# An antibody Fv against a geminivirus replication-associated protein

On the replication-associated protein of Geminiviridae, the starting antibody covers a helical stretch bearing acidic side chains and a neighbouring patch of largely hydrophobic strands. All structures and outcomes described here are computed predictions, plausible but untested by experiment.

Target: MSQETNQRKKSLVIEGPSRTGKTQWARSLAQHNYWAETVDFSMYDDKALYNVIDDIPFQYLPCKKALLGCQHNYIANEKYRKKQTIKGGIPAIVLCNPDQSYEDAITNWHASFKPWAEDNIIFVKINSSLY

Starting design: VH: QVQLVQSGAEVKKPGASVKVSCKASGYTFTSHWMNWVRQAPRQGLEWMGMINPSDGDTRYAQKFKDRVTMTRDTSTSTVYMELSSLRSEDTAVYYCARRASSGNQNGFAYWGQGTLVTVSS VL: DIVMTQTPLSLSVTPGQPASISCRSSESLRVFKGVYLLYWYLHKPGQPPQLLIYLASNRFSGVPDRFSGSGSGTDFTLKISRVEAEDVGVYYCMQEFQYPRTFGGGTKVEIK

Modelled complex:
Amino acid sequence: MSQETNQRKKSLVIEGPSRTGKTQWARSLAQHNYWAETVDFSMYDDKALYNVIDDIPFQYLPCKKALLGCQHNYIANEKYRKKQTIKGGIPAIVLCNPDQSYEDAITNWHASFKPWAEDNIIFVKINSSLY
Amino acid sequence: QVQLVQSGAEVKKPGASVKVSCKASGYTFTSHWMNWVRQAPRQGLEWMGMINPSDGDTRYAQKFKDRVTMTRDTSTSTVYMELSSLRSEDTAVYYCARRASSGNQNGFAYWGQGTLVTVSS
Amino acid sequence: DIVMTQTPLSLSVTPGQPASISCRSSESLRVFKGVYLLYWYLHKPGQPPQLLIYLASNRFSGVPDRFSGSGSGTDFTLKISRVEAEDVGVYYCMQEFQYPRTFGGGTKVEIK
């Protein structure tokens, strides 16, 4: 995908209702990490080209700036697990429904985070099927 | 209501500097990057750079990197664009611009009225 | 830098007739399938530019539905289904795929 070359990478948040095919689309693009319910770093694939974060509310997303900002070599400090350094450097595709909007959650979280998000995240709303 | 009000027109000689101000109102000043775009006569629009008012971080187009300085004053909700070593080619209308705040962070939805800077020898 | 090329340079349109403006980028503006970082602006005389279309095909708030955007990859089109007198001005495409942001050279639309 063209954004994934040597350009500054941005993460993508796709907000849309169920049954728009957004999960199927996001998982069909290339080798990726996939997380639903929780982010699980124990099986992180260093060869993944992107992460899919599926229906995980923003308030529960670990390492927010690292995952959404494509940070390299960050520390995943999960409760009850050994610290591990995550290679990173790959974008995230976040899939959410309108009732758990990441754009709204980010907007309400901290005023200084909004300009960071504007530079690091592309927000897309869809209302119709991708297929 | 989001409003961006710029300083008045300026006439400068080659080699001088100009500092254009853009005062923001109607929103939380530190929540959005402020962009600068210019239009020279008989030319299209040209993006110059942007500043994050919350921490002063900047991104400049390479063409202007050695001559442009963008700053802000959070107490007055004002950003400044200073362009040095002016040339006749810098004659243009200079705009500040902000992205839309709702739904999508892309695209410039709010613009200042423009500031004409004339550089004549 | 990504070069944005617009055609035509100018259009004279009979009121009520359609208009079509093309924008071509020197590199693909595709982030993911269906998502392109391409924007359209209208610059009316005596006013600052105004945003019409974001992400290639989405109308900005308050923009009449006679305006539509389409395209993919490197080729994008702005269409006006029925040109009105208030649509006179210069139309610009812009990309946000990489820094610096760059605009097309503009397309002047006039009523004949």

Binder residues carry the prefix HC (heavy chain) or LC (light chain), and unprefixed residues belong to the target. Numbering runs sequentially along each chain and follows no antibody scheme.

At the outset, HC W33 and HC N52 rest against P115, while HC R99 and HC R59 form salt bridges with E118 and D119, respectively. The first light-chain loop covers L12, W25, I122 and V124. Each trial mutates the parent, meaning the best design so far.

## 1. HC R59K

In the HC R59K variant, the predicted interaction with the target is preserved. Lysine keeps the salt bridge to D119 and avoids arginine's close approach to the positive R8, although HC N104 loses its backbone hydrogen bond to E103. Either cation appears adequate here, and the parent is retained.

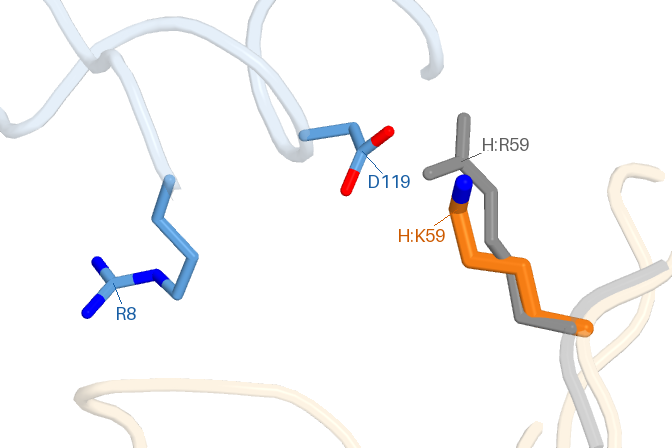
HC R59K beside R8 and D119, with the old side chain gray, the new one orange and target residues blue. Each close-up shows one of several predicted models, with close polar atoms joined by dashes; the text counts only contacts that most of the models share.

## 2. HC N52V

The HC N52V variant is predicted to perform far worse than the parent. Asparagine lies against P115, whereas the valine variant cannot be placed reliably and is discarded. A branched, nonpolar side chain may fit poorly here, but no contacts are available to confirm this.

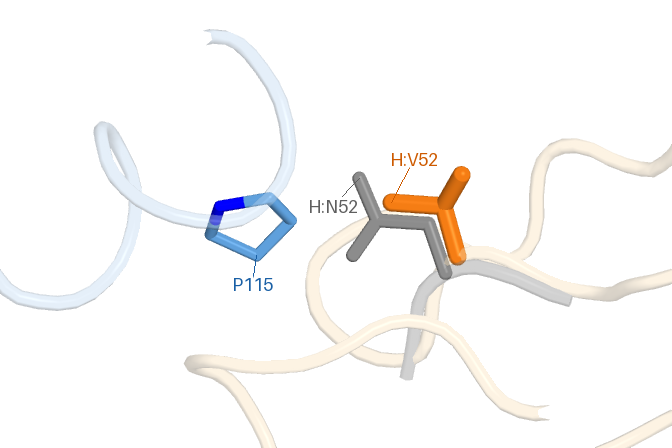
HC N52V near P115, with the variant laid onto the parent's pose.

## 3. LC Q98E

Here LC Q98E is examined, and modelled binding is essentially unaffected. Glutamate still touches Q7 but loses glutamine's hydrogen bond to it, suggesting that this bond matters little. As the pose shifts, LC F32 reaches V124 and HC N104 releases E103. The parent stays.

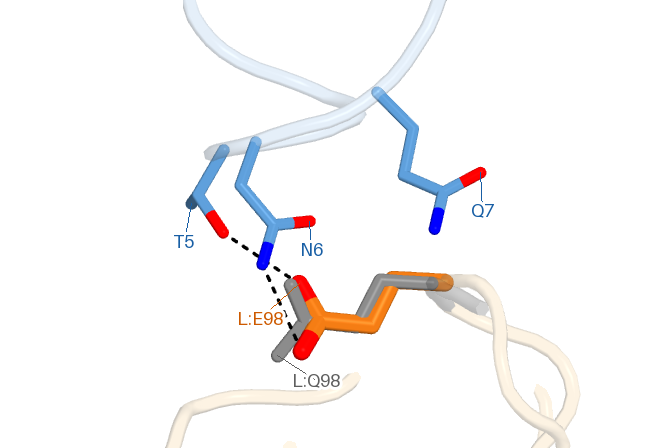
LC Q98E beside T5, N6 and Q7.

## 4. HC G103L

With HC G103L, predicted binding improves greatly over the parent. Glycine, in the third heavy-chain loop, offers only a backbone hydrogen bond to E103. Leucine nestles among E103, I106, T107, A117 and F123, and the shifted pose brings LC F32 against V124 and I126. Burial of nonpolar surface between helix and strand probably explains the gain. This variant becomes the parent.

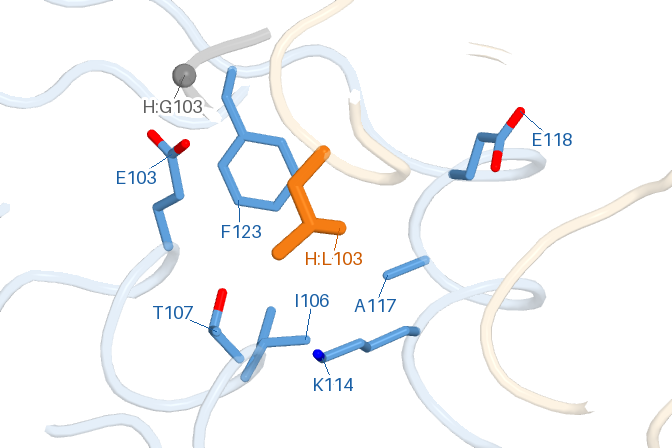
HC G103L among E103, I106, T107, A117 and F123, with the old binder laid onto the new pose.

## 5. HC R59K/R99N/N104Y/Q105M

The HC R59K/R99N/N104Y/Q105M variant underperforms the parent in predicted binding. HC Y104 spreads over E15, E103 and the strand from F123 to K125, and HC M105 adds a backbone hydrogen bond with F123. However, the salt bridges to E118 and D119 disappear, and HC W33 leaves P115. Losses along the helix may outweigh the gains, though no single mutation can be blamed. The set is dropped.

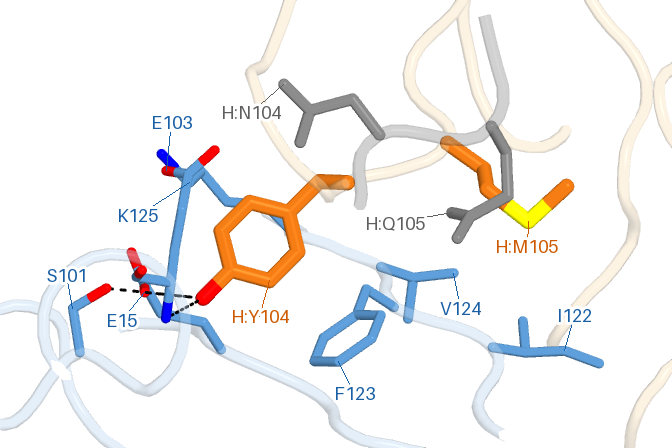
HC N104Y/Q105M with target residues E15, S101, E103 and I122 to K125.

## 6. HC S102N

In the HC S102N variant, the computed interaction is about as strong as before. Serine grazes K114 and E118, and asparagine only grazes K114, so neither seems to contribute much in this pose. Serine stays.

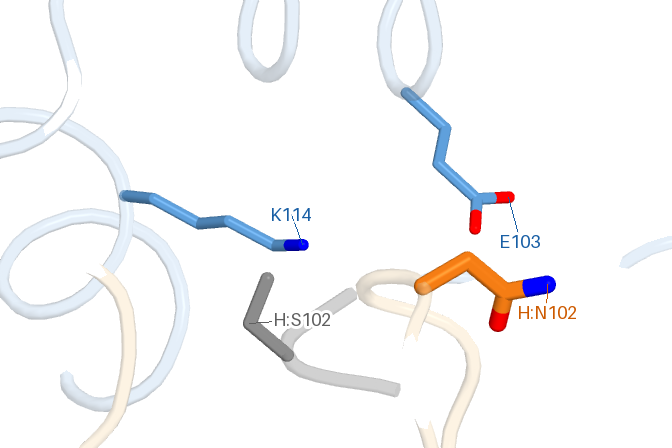
HC S102N near E103 and K114, with the old binder laid onto the new pose.

## 7. HC N104F

The HC N104F variant is predicted to perform better than the parent. Asparagine's hydrogen bond to E103 gives way to a ring lying across E15, E103, F123, V124 and K125. HC H32 engages K114 and E118, HC R99 trades its E118 salt bridge for a bond to that residue's backbone, and HC L103 leaves I106 and T107. Broad coverage of the strands plausibly repays these losses, and the mutation is carried forward.

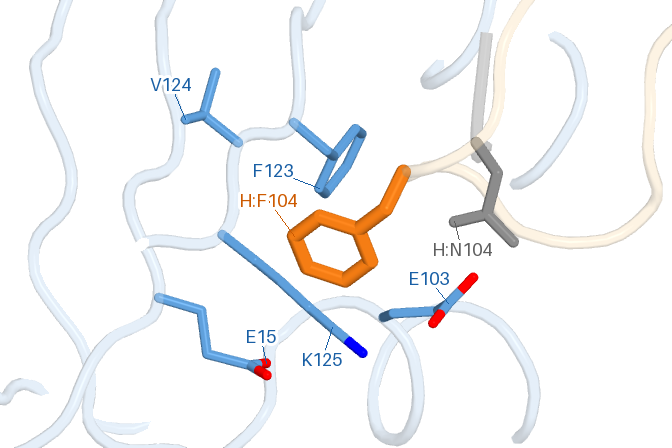
HC N104F with E15, E103, F123, V124 and K125.

## 8. HC N52I/F104H and LC F32Y/V35R

Here HC N52I/F104H is combined with LC F32Y/V35R, and predicted binding is sharply diminished. No dependable complex emerges. The set makes the side chains around V124 more polar and, as in trial 2, puts a branched residue beside P115. Either could be costly, but their effects cannot be separated. The parent stands.

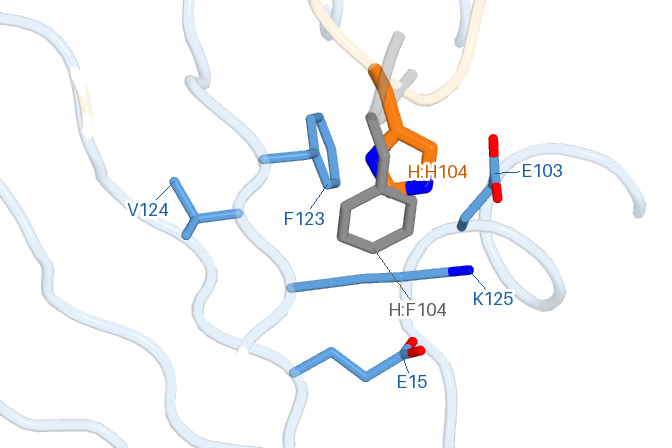
HC F104H near E15, E103 and F123 to K125, with the variant laid onto the parent's pose.

## 9. HC W33F

With HC W33F, modelled binding deteriorates relative to the parent. Tryptophan donates a hydrogen bond to the P115 backbone and touches P115, E118 and D119. Phenylalanine retains only the packing against P115, and the shifted light chain loses contacts with W25 and V124. The missing donor and reduced contact with the acidic pair are likely causes. Tryptophan is retained.

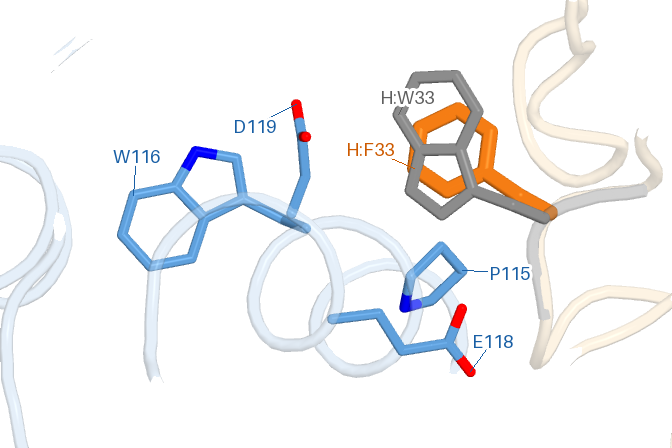
HC W33F beside P115, W116, E118 and D119.

## 10. HC S31D/R99H and LC K33Y/V35K

The variant combining HC S31D/R99H with LC K33Y/V35K falls far short of the parent in predicted binding. Its placement is too uncertain to show why. Replacing HC R99, which bonds to the E118 backbone, may hurt, as may putting a charge beside the nonpolar V124. None of the mutations is kept.

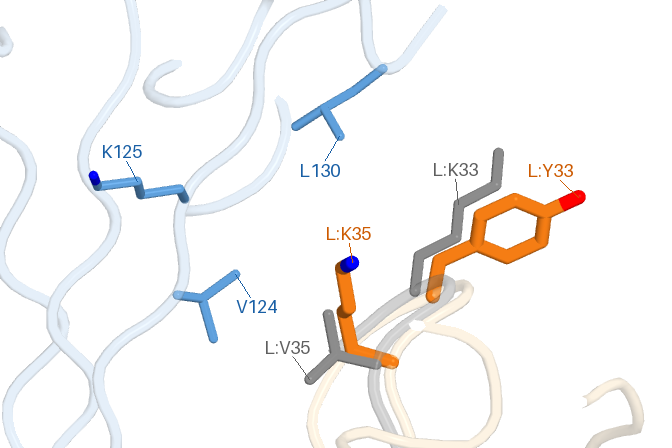
LC K33Y/V35K near V124, K125 and L130, with the variant laid onto the parent's pose.

## 11. LC Y99R

In the LC Y99R variant, the predicted interaction is maintained. A hydrogen bond to D119 becomes a salt bridge, and LC R101 no longer sits close to the like-charged K10. The cost of stripping water from the new charge may cancel these benefits. The parent is unchanged.

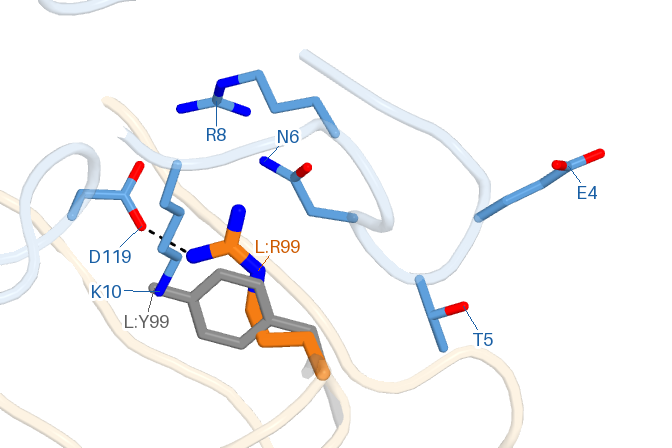
LC Y99R with R8, K10 and D119.

## 12. HC T58E

The HC T58E variant is expected to perform on par with the parent. Threonine's backbone bonds to S2, whereas glutamate finds no lasting partner, and some packing is rearranged elsewhere. This link to the target's N-terminus appears dispensable. The mutation is not adopted.

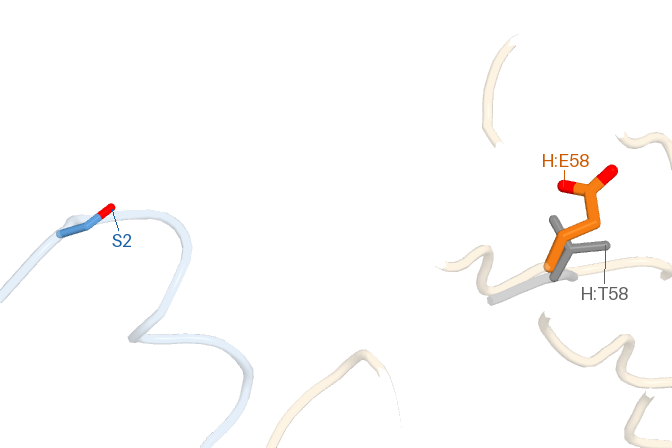
HC T58E and the target's S2.

## 13. HC S31R/F104P and LC F32Y/Y99D

Here HC S31R/F104P is examined together with LC F32Y/Y99D. Computed binding is greatly diminished, and no credible binding arrangement is found. Proline removes the aromatic ring from the strands, tyrosine brings a hydroxyl to the hydrophobic patch around L12, and aspartate may repel D119. Any of these could contribute, and the parent remains.

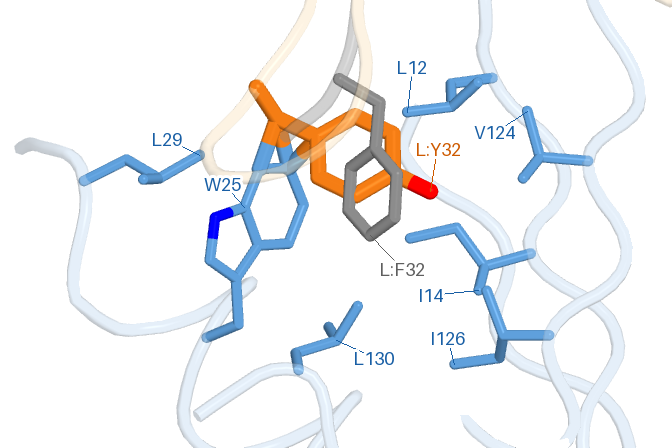
LC F32Y among L12, I14, W25, V124 and L130.

## 14. HC R59Y

With HC R59Y, predicted binding weakens relative to the parent. Tyrosine merely brushes D119, where arginine forms a salt bridge, and HC W33 loses its packing against E118. Given the tolerance of lysine in trial 1, positive charge seems to be what matters here. Arginine stays.

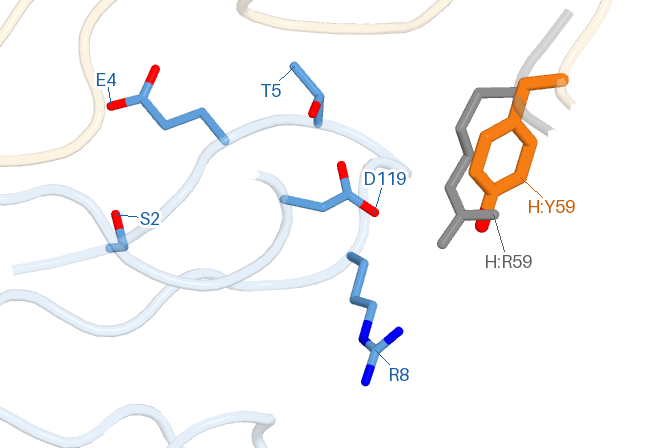
HC R59Y with S2, E4, T5, R8 and D119.

## 15. HC S102Y

The HC S102Y variant underperforms the parent by a wide margin in modelled binding. Serine hydrogen-bonds to E103 in this parent. Tyrosine bonds to both E103 and T107 and leans on K114, but the pose shifts, and HC H32 and HC R99 lose their bonds to E118. Since the smaller asparagine is tolerated in trial 6, the ring's bulk may be prying the binder off the helix. The mutation is dropped.

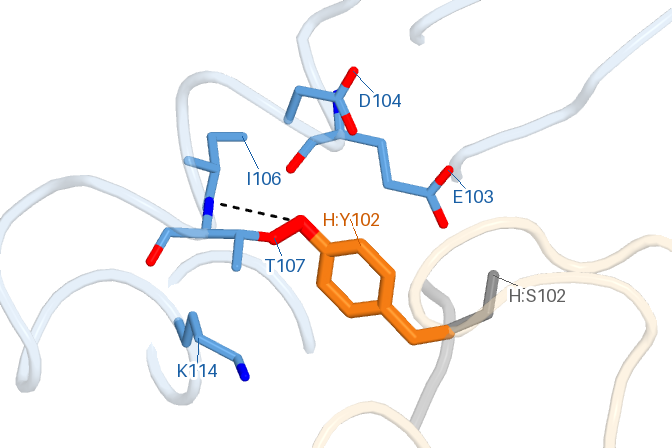
HC S102Y among E103, D104, I106, T107 and K114.

## 16. HC S31V/W33N and LC L55M/Y99R

In the variant combining HC S31V/W33N with LC L55M/Y99R, the predicted interaction is strengthened. In a shifted pose, HC V31 rests on A111, which serine only skims. HC N33 preserves the bond to the P115 backbone that phenylalanine loses in trial 9, and adds hydrogen bonding to E118. LC R99 engages both the charge and the backbone of D119, despite lying near R8 and K10, while LC M55 just reaches F123 and V124.

A richer polar network along the helix may explain the gain. No single mutation can be credited, and LC Y99R alone is neutral in trial 11. The whole set is carried forward.

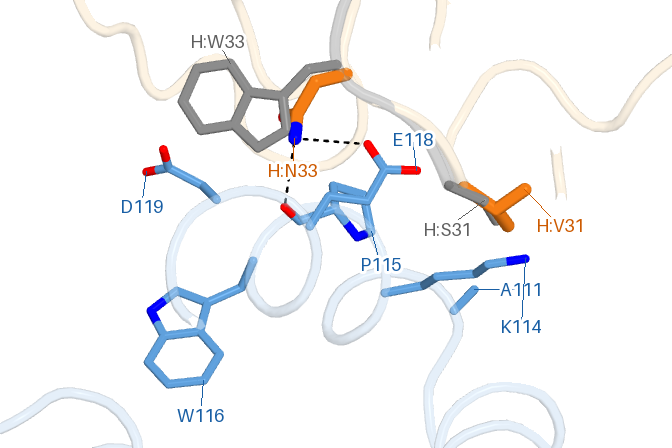
HC S31V/W33N with A111, K114, P115, E118 and D119.

## 17. HC N33Q/R99H/F104L and LC R99F

The variant combining HC N33Q/R99H/F104L with LC R99F is predicted to perform far worse than the parent. The pose moves, HC Q33 scarcely reaches E118, and the other new residues make no stable contact. Losing the helix bonds and strand packing together probably accounts for the decline. The parent is retained.

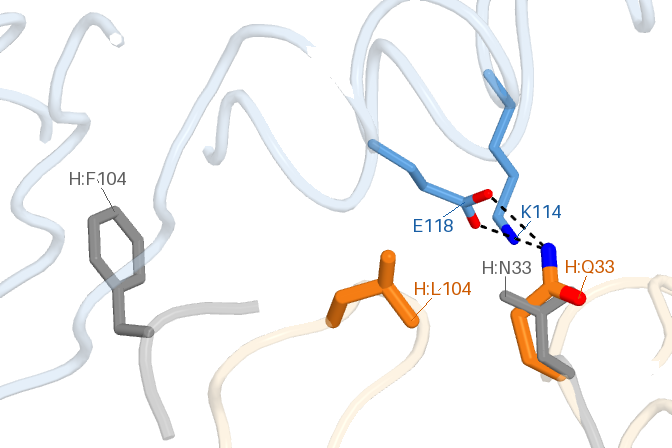
HC N33Q/F104L with K114 and E118, the old binder laid onto the new pose.

## The final design

The best design is that of trial 16, predicted to bind far better than the start and modelled with a confident interface. It carries HC S31V/W33N/G103L/N104F and LC L55M/Y99R.

Final design: VH: QVQLVQSGAEVKKPGASVKVSCKASGYTFTVHNMNWVRQAPRQGLEWMGMINPSDGDTRYAQKFKDRVTMTRDTSTSTVYMELSSLRSEDTAVYYCARRASSLFQNGFAYWGQGTLVTVSS VL: DIVMTQTPLSLSVTPGQPASISCRSSESLRVFKGVYLLYWYLHKPGQPPQLLIYMASNRFSGVPDRFSGSGSGTDFTLKISRVEAEDVGVYYCMQEFQRPRTFGGGTKVEIK

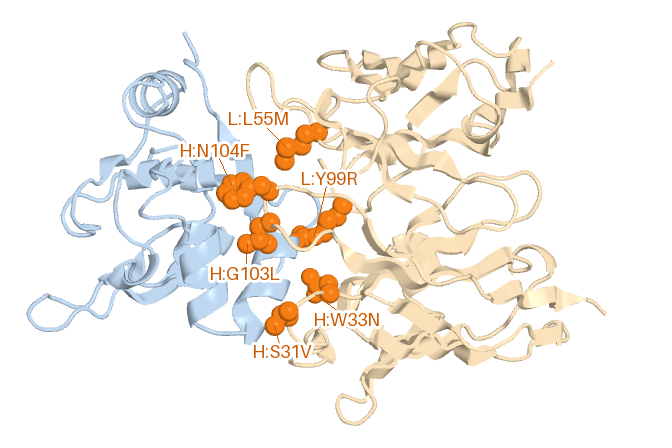
The final complex, with the target pale blue, the binder pale orange and side chains that differ from the start as orange spheres.

## What this target wants

The predictions favor hydrophobic side chains around F123: leucine at HC 103 and phenylalanine at HC 104, each supported by a single mutation. LC V31, LC F32, LC V35 and LC L37 extend this nonpolar coverage over L12, I14, W25, I122 and V124, although none is tested alone.

Along the helix, they favor hydrogen bonding and complementary charge. HC 33 appears to need a donor for the P115 backbone, HC 52 prefers asparagine to valine, and HC 59 suits a cation facing D119. HC H32 and HC R99 hold E118, while LC 99 accepts tyrosine or arginine.

The predictions argue against a bulky ring at HC 102, branched nonpolar residues at HC 52 and, less certainly, polar or charged groups on the hydrophobic strands. Extra contacts elsewhere do not appear to repay a loosened hold on the helix around E118.